# Fitting a helical minibinder to an Enterobacteriaceae regulator

The chemical problem at this site is a mixed surface. The target, a regulator protein from Enterobacteriaceae, presents helices on which leucine, isoleucine and phenylalanine lie among polar and charged side chains. A binder has to cover the greasy patches without stranding polar groups that would otherwise be hydrated. Every structure and outcome here is computed, and none is measured.

Target sequence: MEQVITKRRYYDIGLQIEELLYSGVFKAGERLPSERELSERFNTSRTTIREAIIMLELKGVLNVKQGSGIFFVDSTDKLNQKSLMPYSEIGPFELLQARQVIESNITGFAASQISFNELQELKKIIGLQEKAIAAESDKFEDLDHRFHSIIAEATQNRVLIKQAAELWRAVSYRKPPLEET

Starting binder, 64 residues: MYEAYLDKLQKIKFEYPKEAIEIIENYKNSPDVQEKMKQAFPDYISDMIEATFEFFQEEKKENQ

A model of the two together, with the target as the first chain:
Amino acid sequence: MEQVITKRRYYDIGLQIEELLYSGVFKAGERLPSERELSERFNTSRTTIREAIIMLELKGVLNVKQGSGIFFVDSTDKLNQKSLMPYSEIGPFELLQARQVIESNITGFAASQISFNELQELKKIIGLQEKAIAAESDKFEDLDHRFHSIIAEATQNRVLIKQAAELWRAVSYRKPPLEET
Amino acid sequence: MYEAYLDKLQKIKFEYPKEAIEIIENYKNSPDVQEKMKQAFPDYISDMIEATFEFFQEEKKENQ
């Protein structure tokens, strides 16, 4: 919260930590010093260190294992990371703009490759959405997700499918209990 | 107001799939299908952007 002004301290600290990690001082998979030790080393607050750690975890450089510590990521372990960025920091316009750029190309590519069976599933989803609207059911959003997921899967490209899924996860986050209004 | 915004988003999200399927069915044997889909999706998102922008403008007026 306090860092929402133009204070970039955590960003600068994060870059310094990253440089240290890739300098050869640490081996991949090695446990980093604690947040307290890092705050002392870099002469900064533990909050700033925590934000820098989050930044590096989102970049795939670090992995935080709750109760075990902070670890330098082996490149083979990047596929196991669970979060790229705190979704509460992503604005709705940023998400929509990203979808516009990324998913427009995904849908275009998918349309040239979509199978008859996939098209039949899309039509079924539209019918279910009509029923969900008429029944005032809460299933409409899940059906919306399925529609876009089937289209992304029609590309048969795991990288594109993963990117579309990540965007959807970010869109769905804006509904969590953390945001009352 | 928030309920009205959500209703507008749902309408937009429901209309796009129908357009997408029509494009695929009408142009699946044409090299144009990819470009038509790439145009339809940005238009769909633009509608969502506009609705979201209007919602935030309305909230600003109420919070003055």

Replacements are always in the binder. Each mutant is built on the current lead, initially the starting binder, and compared with it.

## 1. Ile45→Met

Ile45→Met ranks far worse and is dropped. Ile45, in the binder's second helix, lies against target Leu96, Arg99 and Gln100. The mutant has no reliable bound pose, so its contacts are unknown. Methionine is also hydrophobic, which suggests that isoleucine's compact, branched shape matters here.

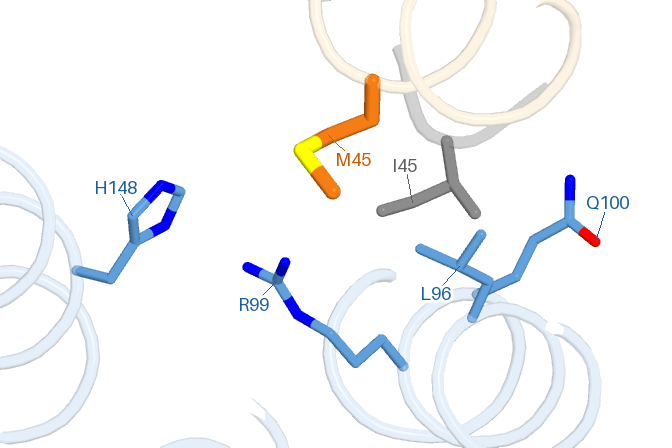
Ile45→Met near target Leu96, Arg99 and Gln100, with the old side chain gray, the new one orange and target residues blue. Dashes in these pictures mark polar contacts in a single prediction; only those that persist from model to model count as bonds in the text.

## 2. Ile24→Phe

Ile24→Phe is predicted to destabilize the complex severely. Ile24, in the first helix, meets target Ile114 and Leu119, an all-aliphatic contact. With phenylalanine the binder cannot be placed with confidence, perhaps because a rigid ring is too bulky for that space. Isoleucine stays.

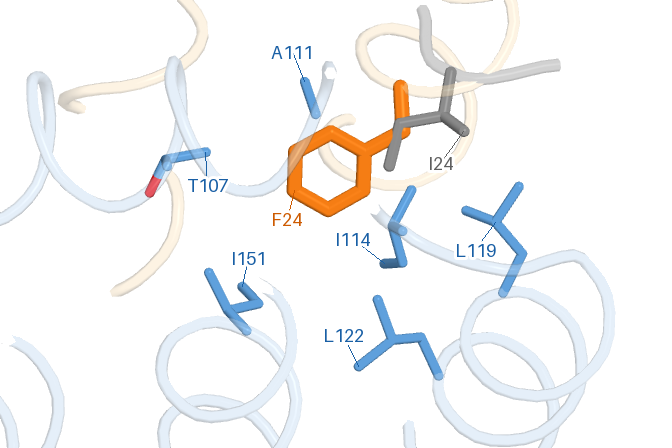
Ile24→Phe beside target Ala111, Ile114, Leu119 and Leu122.

## 3. Ile45→Tyr

With Ile45→Tyr, the modelled interaction gets much weaker. No dependable pose replaces isoleucine's fit against target Leu96, Arg99 and Gln100. Both a flexible chain and an aromatic ring have now done badly here, so I infer a snug spot that is sensitive to shape.

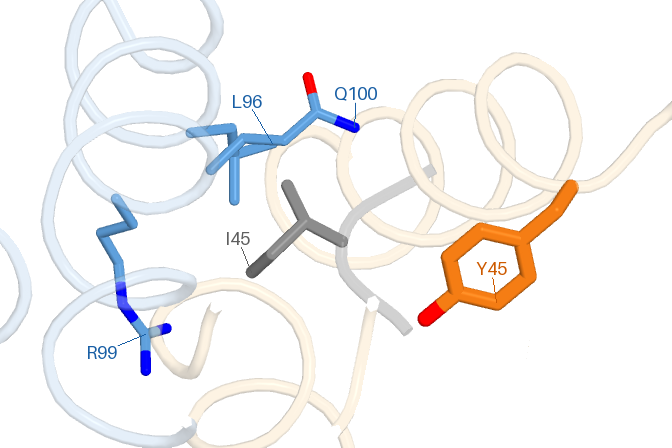
Ile45→Tyr overlaid near target Leu96, Arg99 and Gln100.

## 4. Gln10→Lys/Ile21→Leu/Tyr44→Trp/Phe53→Tyr

Gln10→Lys/Ile21→Leu/Tyr44→Trp/Phe53→Tyr scores far below the current lead. In the lead, Gln10 touches target Ile133 and Phe140, Ile21 fills a largely hydrophobic patch around target Ile126, and Tyr44 and Phe53 meet target His148 and Phe93, respectively. The mutant's placement is uncertain, and no single replacement can be blamed.

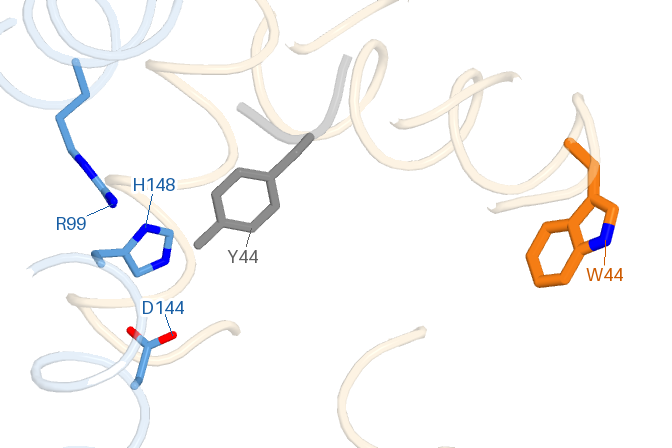
Tyr44→Trp overlaid near target Arg99, Asp144 and His148.

## 5. Ile21→Ala

Ile21→Ala is greatly inferior by the score. Ile21 reaches from the first helix to target Leu119, Leu122, Lys123, Ile126 and Phe147. A methyl group probably leaves much of that nonpolar surface uncovered, although there is no trustworthy pose to check. The lead is unchanged.

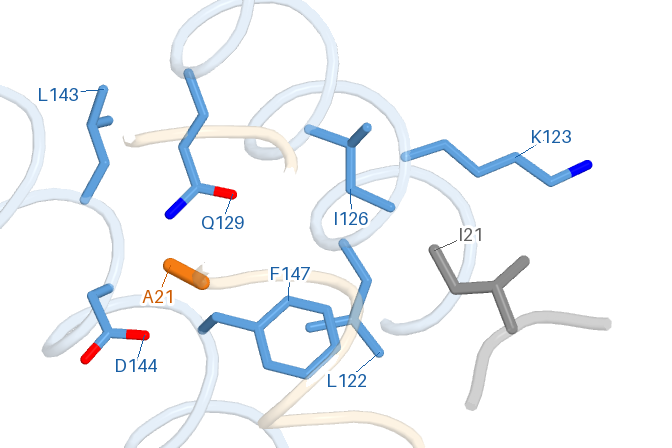
Ile21→Ala overlaid near target Leu122, Lys123, Ile126 and Phe147.

## 6. Met37→Ile

Met37→Ile ranks much worse. Isoleucine keeps methionine's contacts with target Thr107 and Ala111 and adds Gly108. Elsewhere, however, binder Ile24 loses target Ile114, binder Phe41 loses Thr107, and binder Tyr44 loses His148. Branching close to the backbone may stop the second helix from settling against these small target residues, so methionine stays.

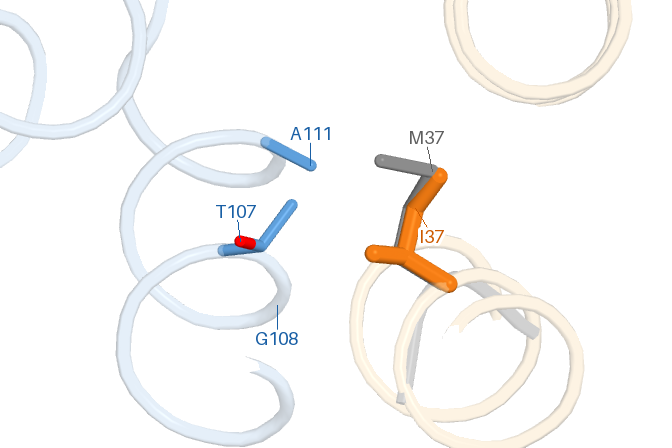
Met37→Ile facing target Thr107, Gly108 and Ala111.

## 7. Pro42→Ile

Pro42→Ile is predicted to stabilize the complex greatly and becomes the current lead. Position 42 keeps its backbone hydrogen bond to target Gln100 and its packing against Gln100 and Ser104. Nearby, binder Gln34 gains a hydrogen bond to target Ser112 and binder Lys38 reaches Ser104, while binder Phe41 leaves Gln100.

Since the replaced residue has the same partners, the benefit may lie in the backbone. Proline lacks an amide hydrogen and distorts helices, so removing it could seat the second helix better.

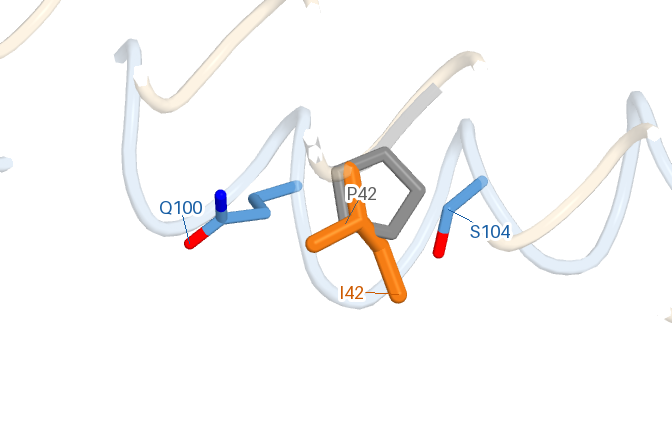
Pro42→Ile next to target Gln100 and Ser104.

## 8. Ile24→Arg/Gln34→Val/Thr52→Gln/Phe56→Tyr

The modelled interaction gets far weaker with Ile24→Arg/Gln34→Val/Thr52→Gln/Phe56→Tyr, and no convincing pose emerges. Arginine brings charge to a position facing target Ile114 and Leu119, while valine cannot make Gln34's side-chain hydrogen bond to target Ser112. The other replacements alter residues that lie against target Phe93. Any of these could contribute, and none is kept.

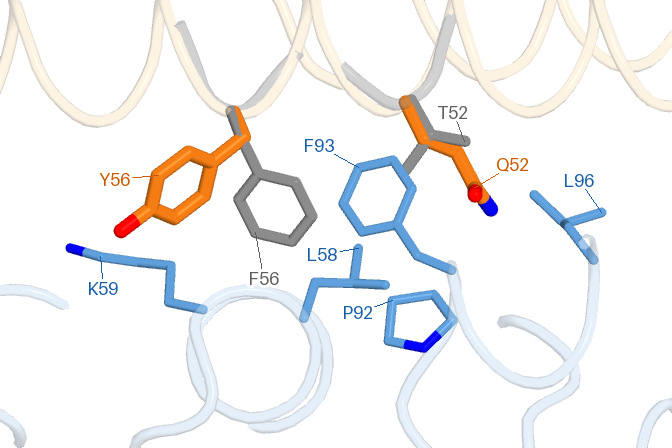
Phe56→Tyr and Thr52→Gln overlaid near target Leu58, Pro92, Phe93 and Leu96.

## 9. Ile42→Val

Ile42→Val scores about level with the current lead, which keeps isoleucine. Valine retains the packing and backbone hydrogen bond with target Gln100 but no longer reaches Ser104. Binder Ile21 also loses target Phe147, and binder Lys28 loses a hydrogen bond to the backbone of target Ile114. The tie fits the idea that removing proline matters more than isoleucine's extra carbon.

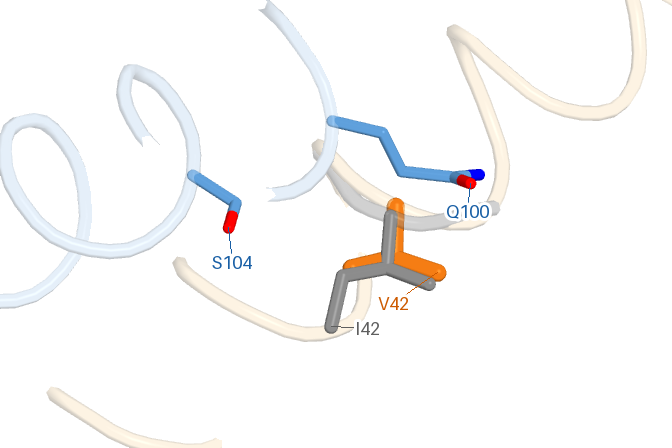
Ile42→Val beside target Gln100 and Ser104.

## 10. Lys13→Tyr/Ser46→Gln/Thr52→Ala/Glu62→Asp

Lys13→Tyr/Ser46→Gln/Thr52→Ala/Glu62→Asp ranks worse and is set aside. Tyr13 still touches target Phe140 but gives up lysine's salt bridge to Glu141 and contact with Asp144. Binder Gln46 keeps the hydrogen bond to target Gln100, Ala52 stays on target Phe93, and position 62 has no steady partner.

Removing a positive charge beside acidic residues is a plausible cost, even though binder Lys18 gains a salt bridge to target Glu130. No mutant isolates it, however.

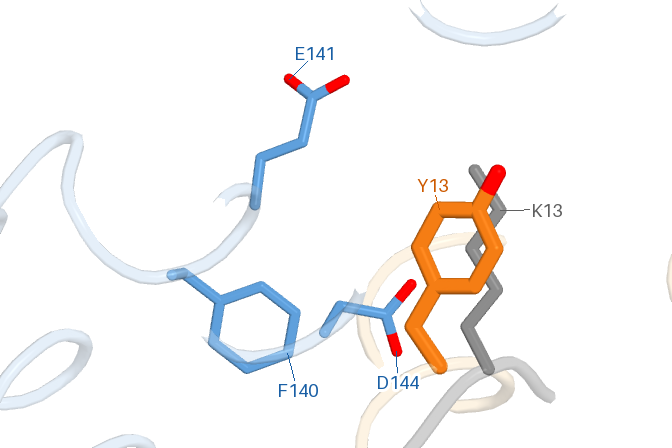
Lys13→Tyr near target Phe140, Glu141 and Asp144.

## 11. Asn63→Glu

Asn63→Glu leaves the ranking essentially unchanged and is not adopted. Neither side chain makes a lasting target contact from the end of the second helix, so the added charge probably just faces water.

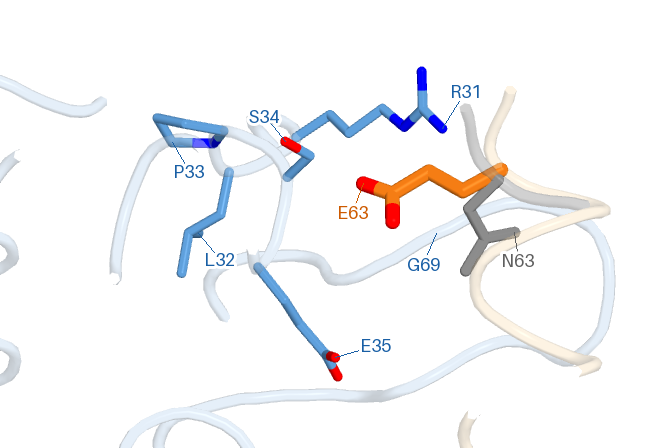
Asn63→Glu with target Arg31, Ser34 and Glu35.

## 12. Phe53→Tyr

Phe53→Tyr ranks about the same as the current lead, which stands. Either ring rests against target Phe93, and binder Ile21 loses target Phe147 without evident cost. The hydroxyl seems tolerated, making it an unlikely sole cause of the fourth mutant's result.

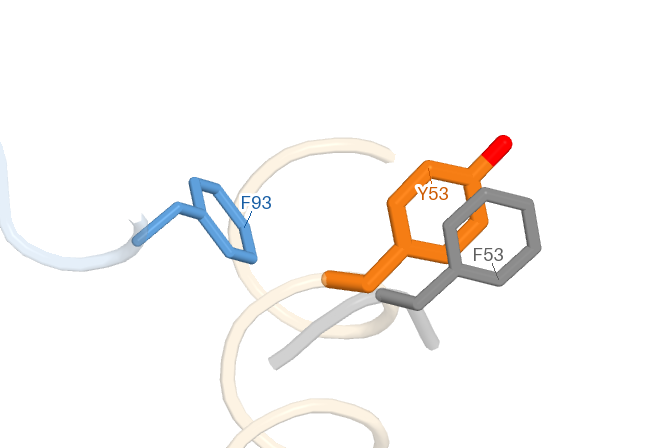
Phe53→Tyr against target Phe93.

## 13. Glu3→Leu

Glu3→Leu is neither superior nor inferior by the score, so glutamate stays. This position, at the start of the first helix, has no steady target contact in either form, leaving leucine nothing to cover. Elsewhere, binder Gln34 picks up target Phe109 and binder Ile21 loses Phe147.

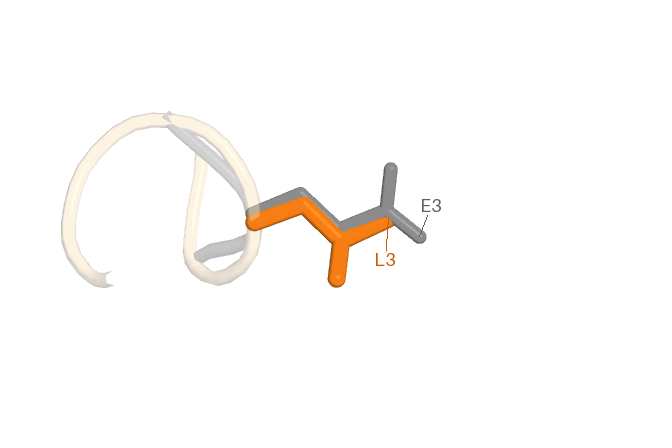
Glu3→Leu, with no target residue close enough to draw.

## 14. Glu3→Gln/Ile24→Met/Phe41→Met/Ile49→Gln

Glu3→Gln/Ile24→Met/Phe41→Met/Ile49→Gln is predicted to destabilize the complex and is discarded. Met41 keeps target Glu103 and Ser104 but loses the ring's reach to Arg99 and Thr107. Gln49 puts a polar amide against target Phe93 and Leu96, where isoleucine is the more natural match. Met24 adds target Ala111, and Gln3 stays out of contact. I suspect positions 41 and 49, but their effects cannot be separated.

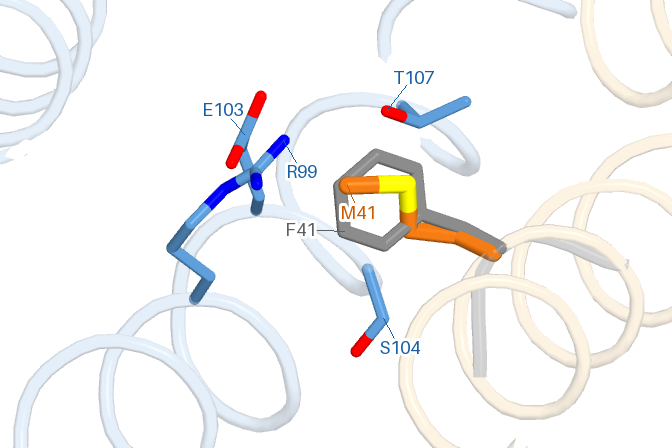
Phe41→Met beside target Arg99, Glu103, Ser104 and Thr107.

## 15. Pro17→Ala/Phe53→Tyr/Phe56→Glu/Glu59→Val

Pro17→Ala/Phe53→Tyr/Phe56→Glu/Glu59→Val scores above the current lead and takes its place, with all four replacements. Ala17 keeps target Phe147 but loses Ile126. Tyr53 and Glu56 both touch target Phe93, though position 56 gives up target Leu58, and Val59 has no steady partner. Target Leu119 trades binder Ile21 for binder Glu25.

These contacts do not explain the gain. Alanine may make the first helix more regular than proline does, but that is untested on its own. Only Phe53→Tyr has been tried alone, and it was neutral.

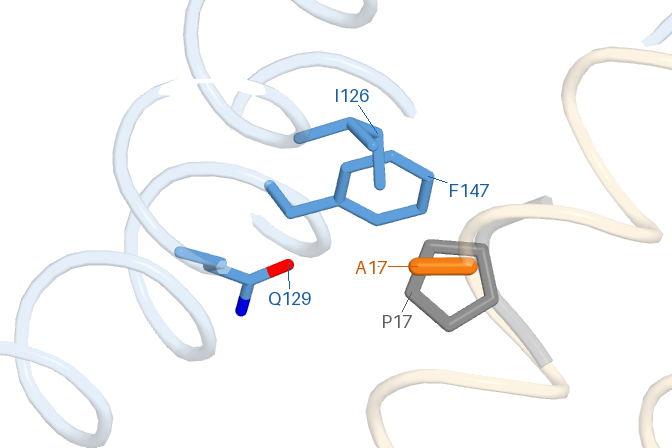
Pro17→Ala near target Ile126, Gln129 and Phe147.

## 16. Phe14→His/Tyr16→Thr/Tyr44→Asn/Glu56→Leu

Phe14→His/Tyr16→Thr/Tyr44→Asn/Glu56→Leu is inferior by the score and is not kept. His14 retains the target patch around Ile126, Ile133 and Phe140 and adds a hydrogen bond to Gln129. Thr16 loses target His148, Asn44 loses glancing contacts with Arg99 and His148, and Leu56 stays on target Phe93.

The pose shifts, with binder Phe41 moving from target Arg99 and Glu103 to Thr107 and His148. Shortening both tyrosines may permit that slide, and histidine's polarity may also cost something despite its hydrogen bond.

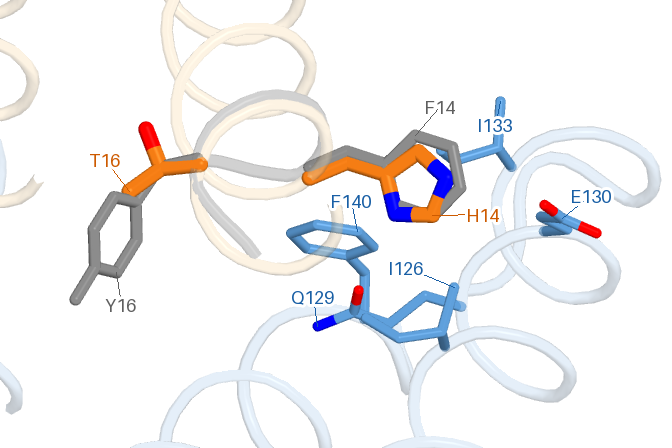
Phe14→His and Tyr16→Thr with target Ile126, Gln129, Ile133 and Phe140.

## 17. Glu56→Tyr

With Glu56→Tyr, the modelled interaction holds roughly steady, and glutamate stays. Tyrosine adds target Pro92 to the Phe93 contact, and binder Phe41 regains target Thr107. That a ring and a carboxylate do equally well suggests an exposed edge of the interface.

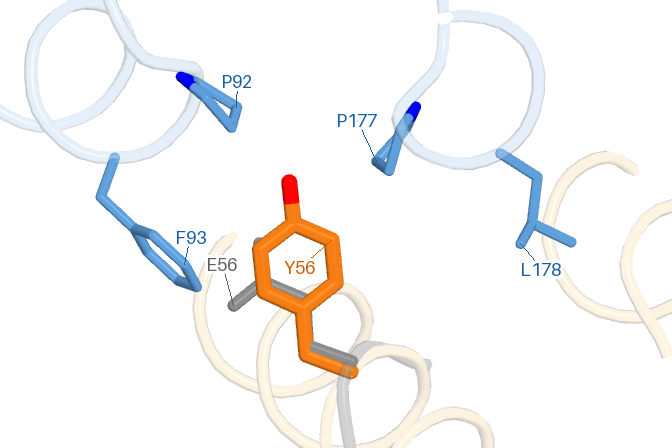
Glu56→Tyr near target Pro92 and Phe93.

## 18. Ile24→Leu

Ile24→Leu ranks on a par with the current lead and is not adopted. Leucine keeps target Ile114 and Leu119 and adds Ala111 as the pose shifts. Given phenylalanine's result, this position appears to suit a medium-sized aliphatic side chain, with some freedom in branching.

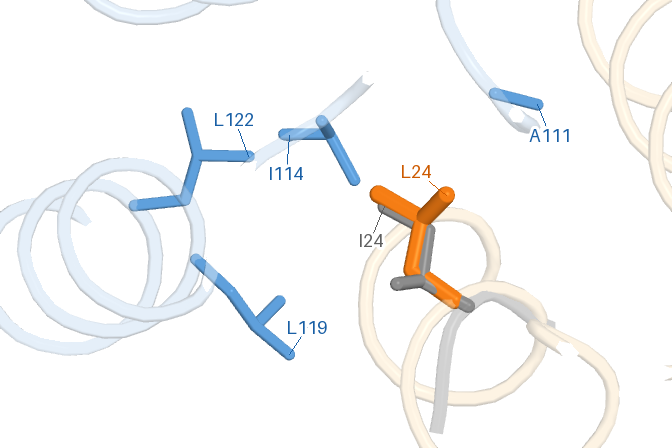
Ile24→Leu among target Ala111, Ile114, Leu119 and Leu122.

## The final design and what the target wants

The best design is mutant 15, which carries Pro17→Ala/Pro42→Ile/Phe53→Tyr/Phe56→Glu/Glu59→Val. It ranks far better than the start, and its interface is predicted with confidence.

Final binder: MYEAYLDKLQKIKFEYAKEAIEIIENYKNSPDVQEKMKQAFIDYISDMIEATYEFEQEVKKENQ

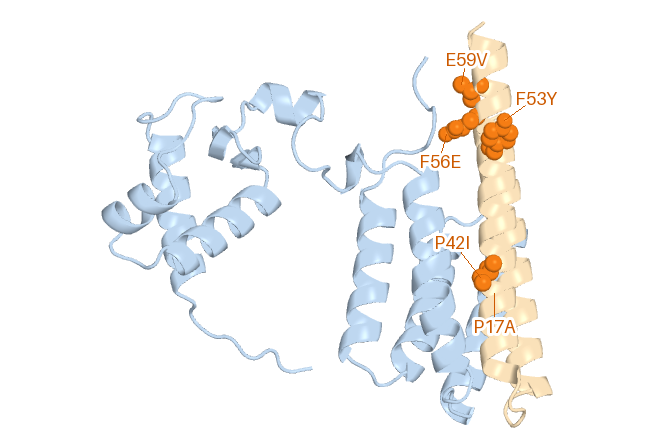
The final complex, with the target pale blue, the binder pale orange and side chains that differ from the start as orange spheres.

The predictions favor two helices presenting closely fitted hydrophobic side chains. The best evidence is for binder Ile21 against target Leu122, Ile126 and Phe147, isoleucine or leucine at 24 against target Ile114 and Leu119, Met37 over target Thr107 and Ala111, and Ile45 against target Leu96, Arg99 and Gln100. At binder position 42, isoleucine or valine is favored over proline.

Mutants with several replacements give weaker support for keeping the binder's rings at 14, 16, 41 and 44, Ile49 against target Phe93 and Leu96, Lys13 paired with target Glu141, and Gln34 hydrogen-bonded to target Ser112. Binder positions 3, 53, 56 and 63 look tolerant.

The models argue against truncating binder position 21, putting a bulky ring at 24 or 45, and assuming that methionine and isoleucine are interchangeable at 37 or 45. They favor a good fit at these central positions over extra contacts at the edge.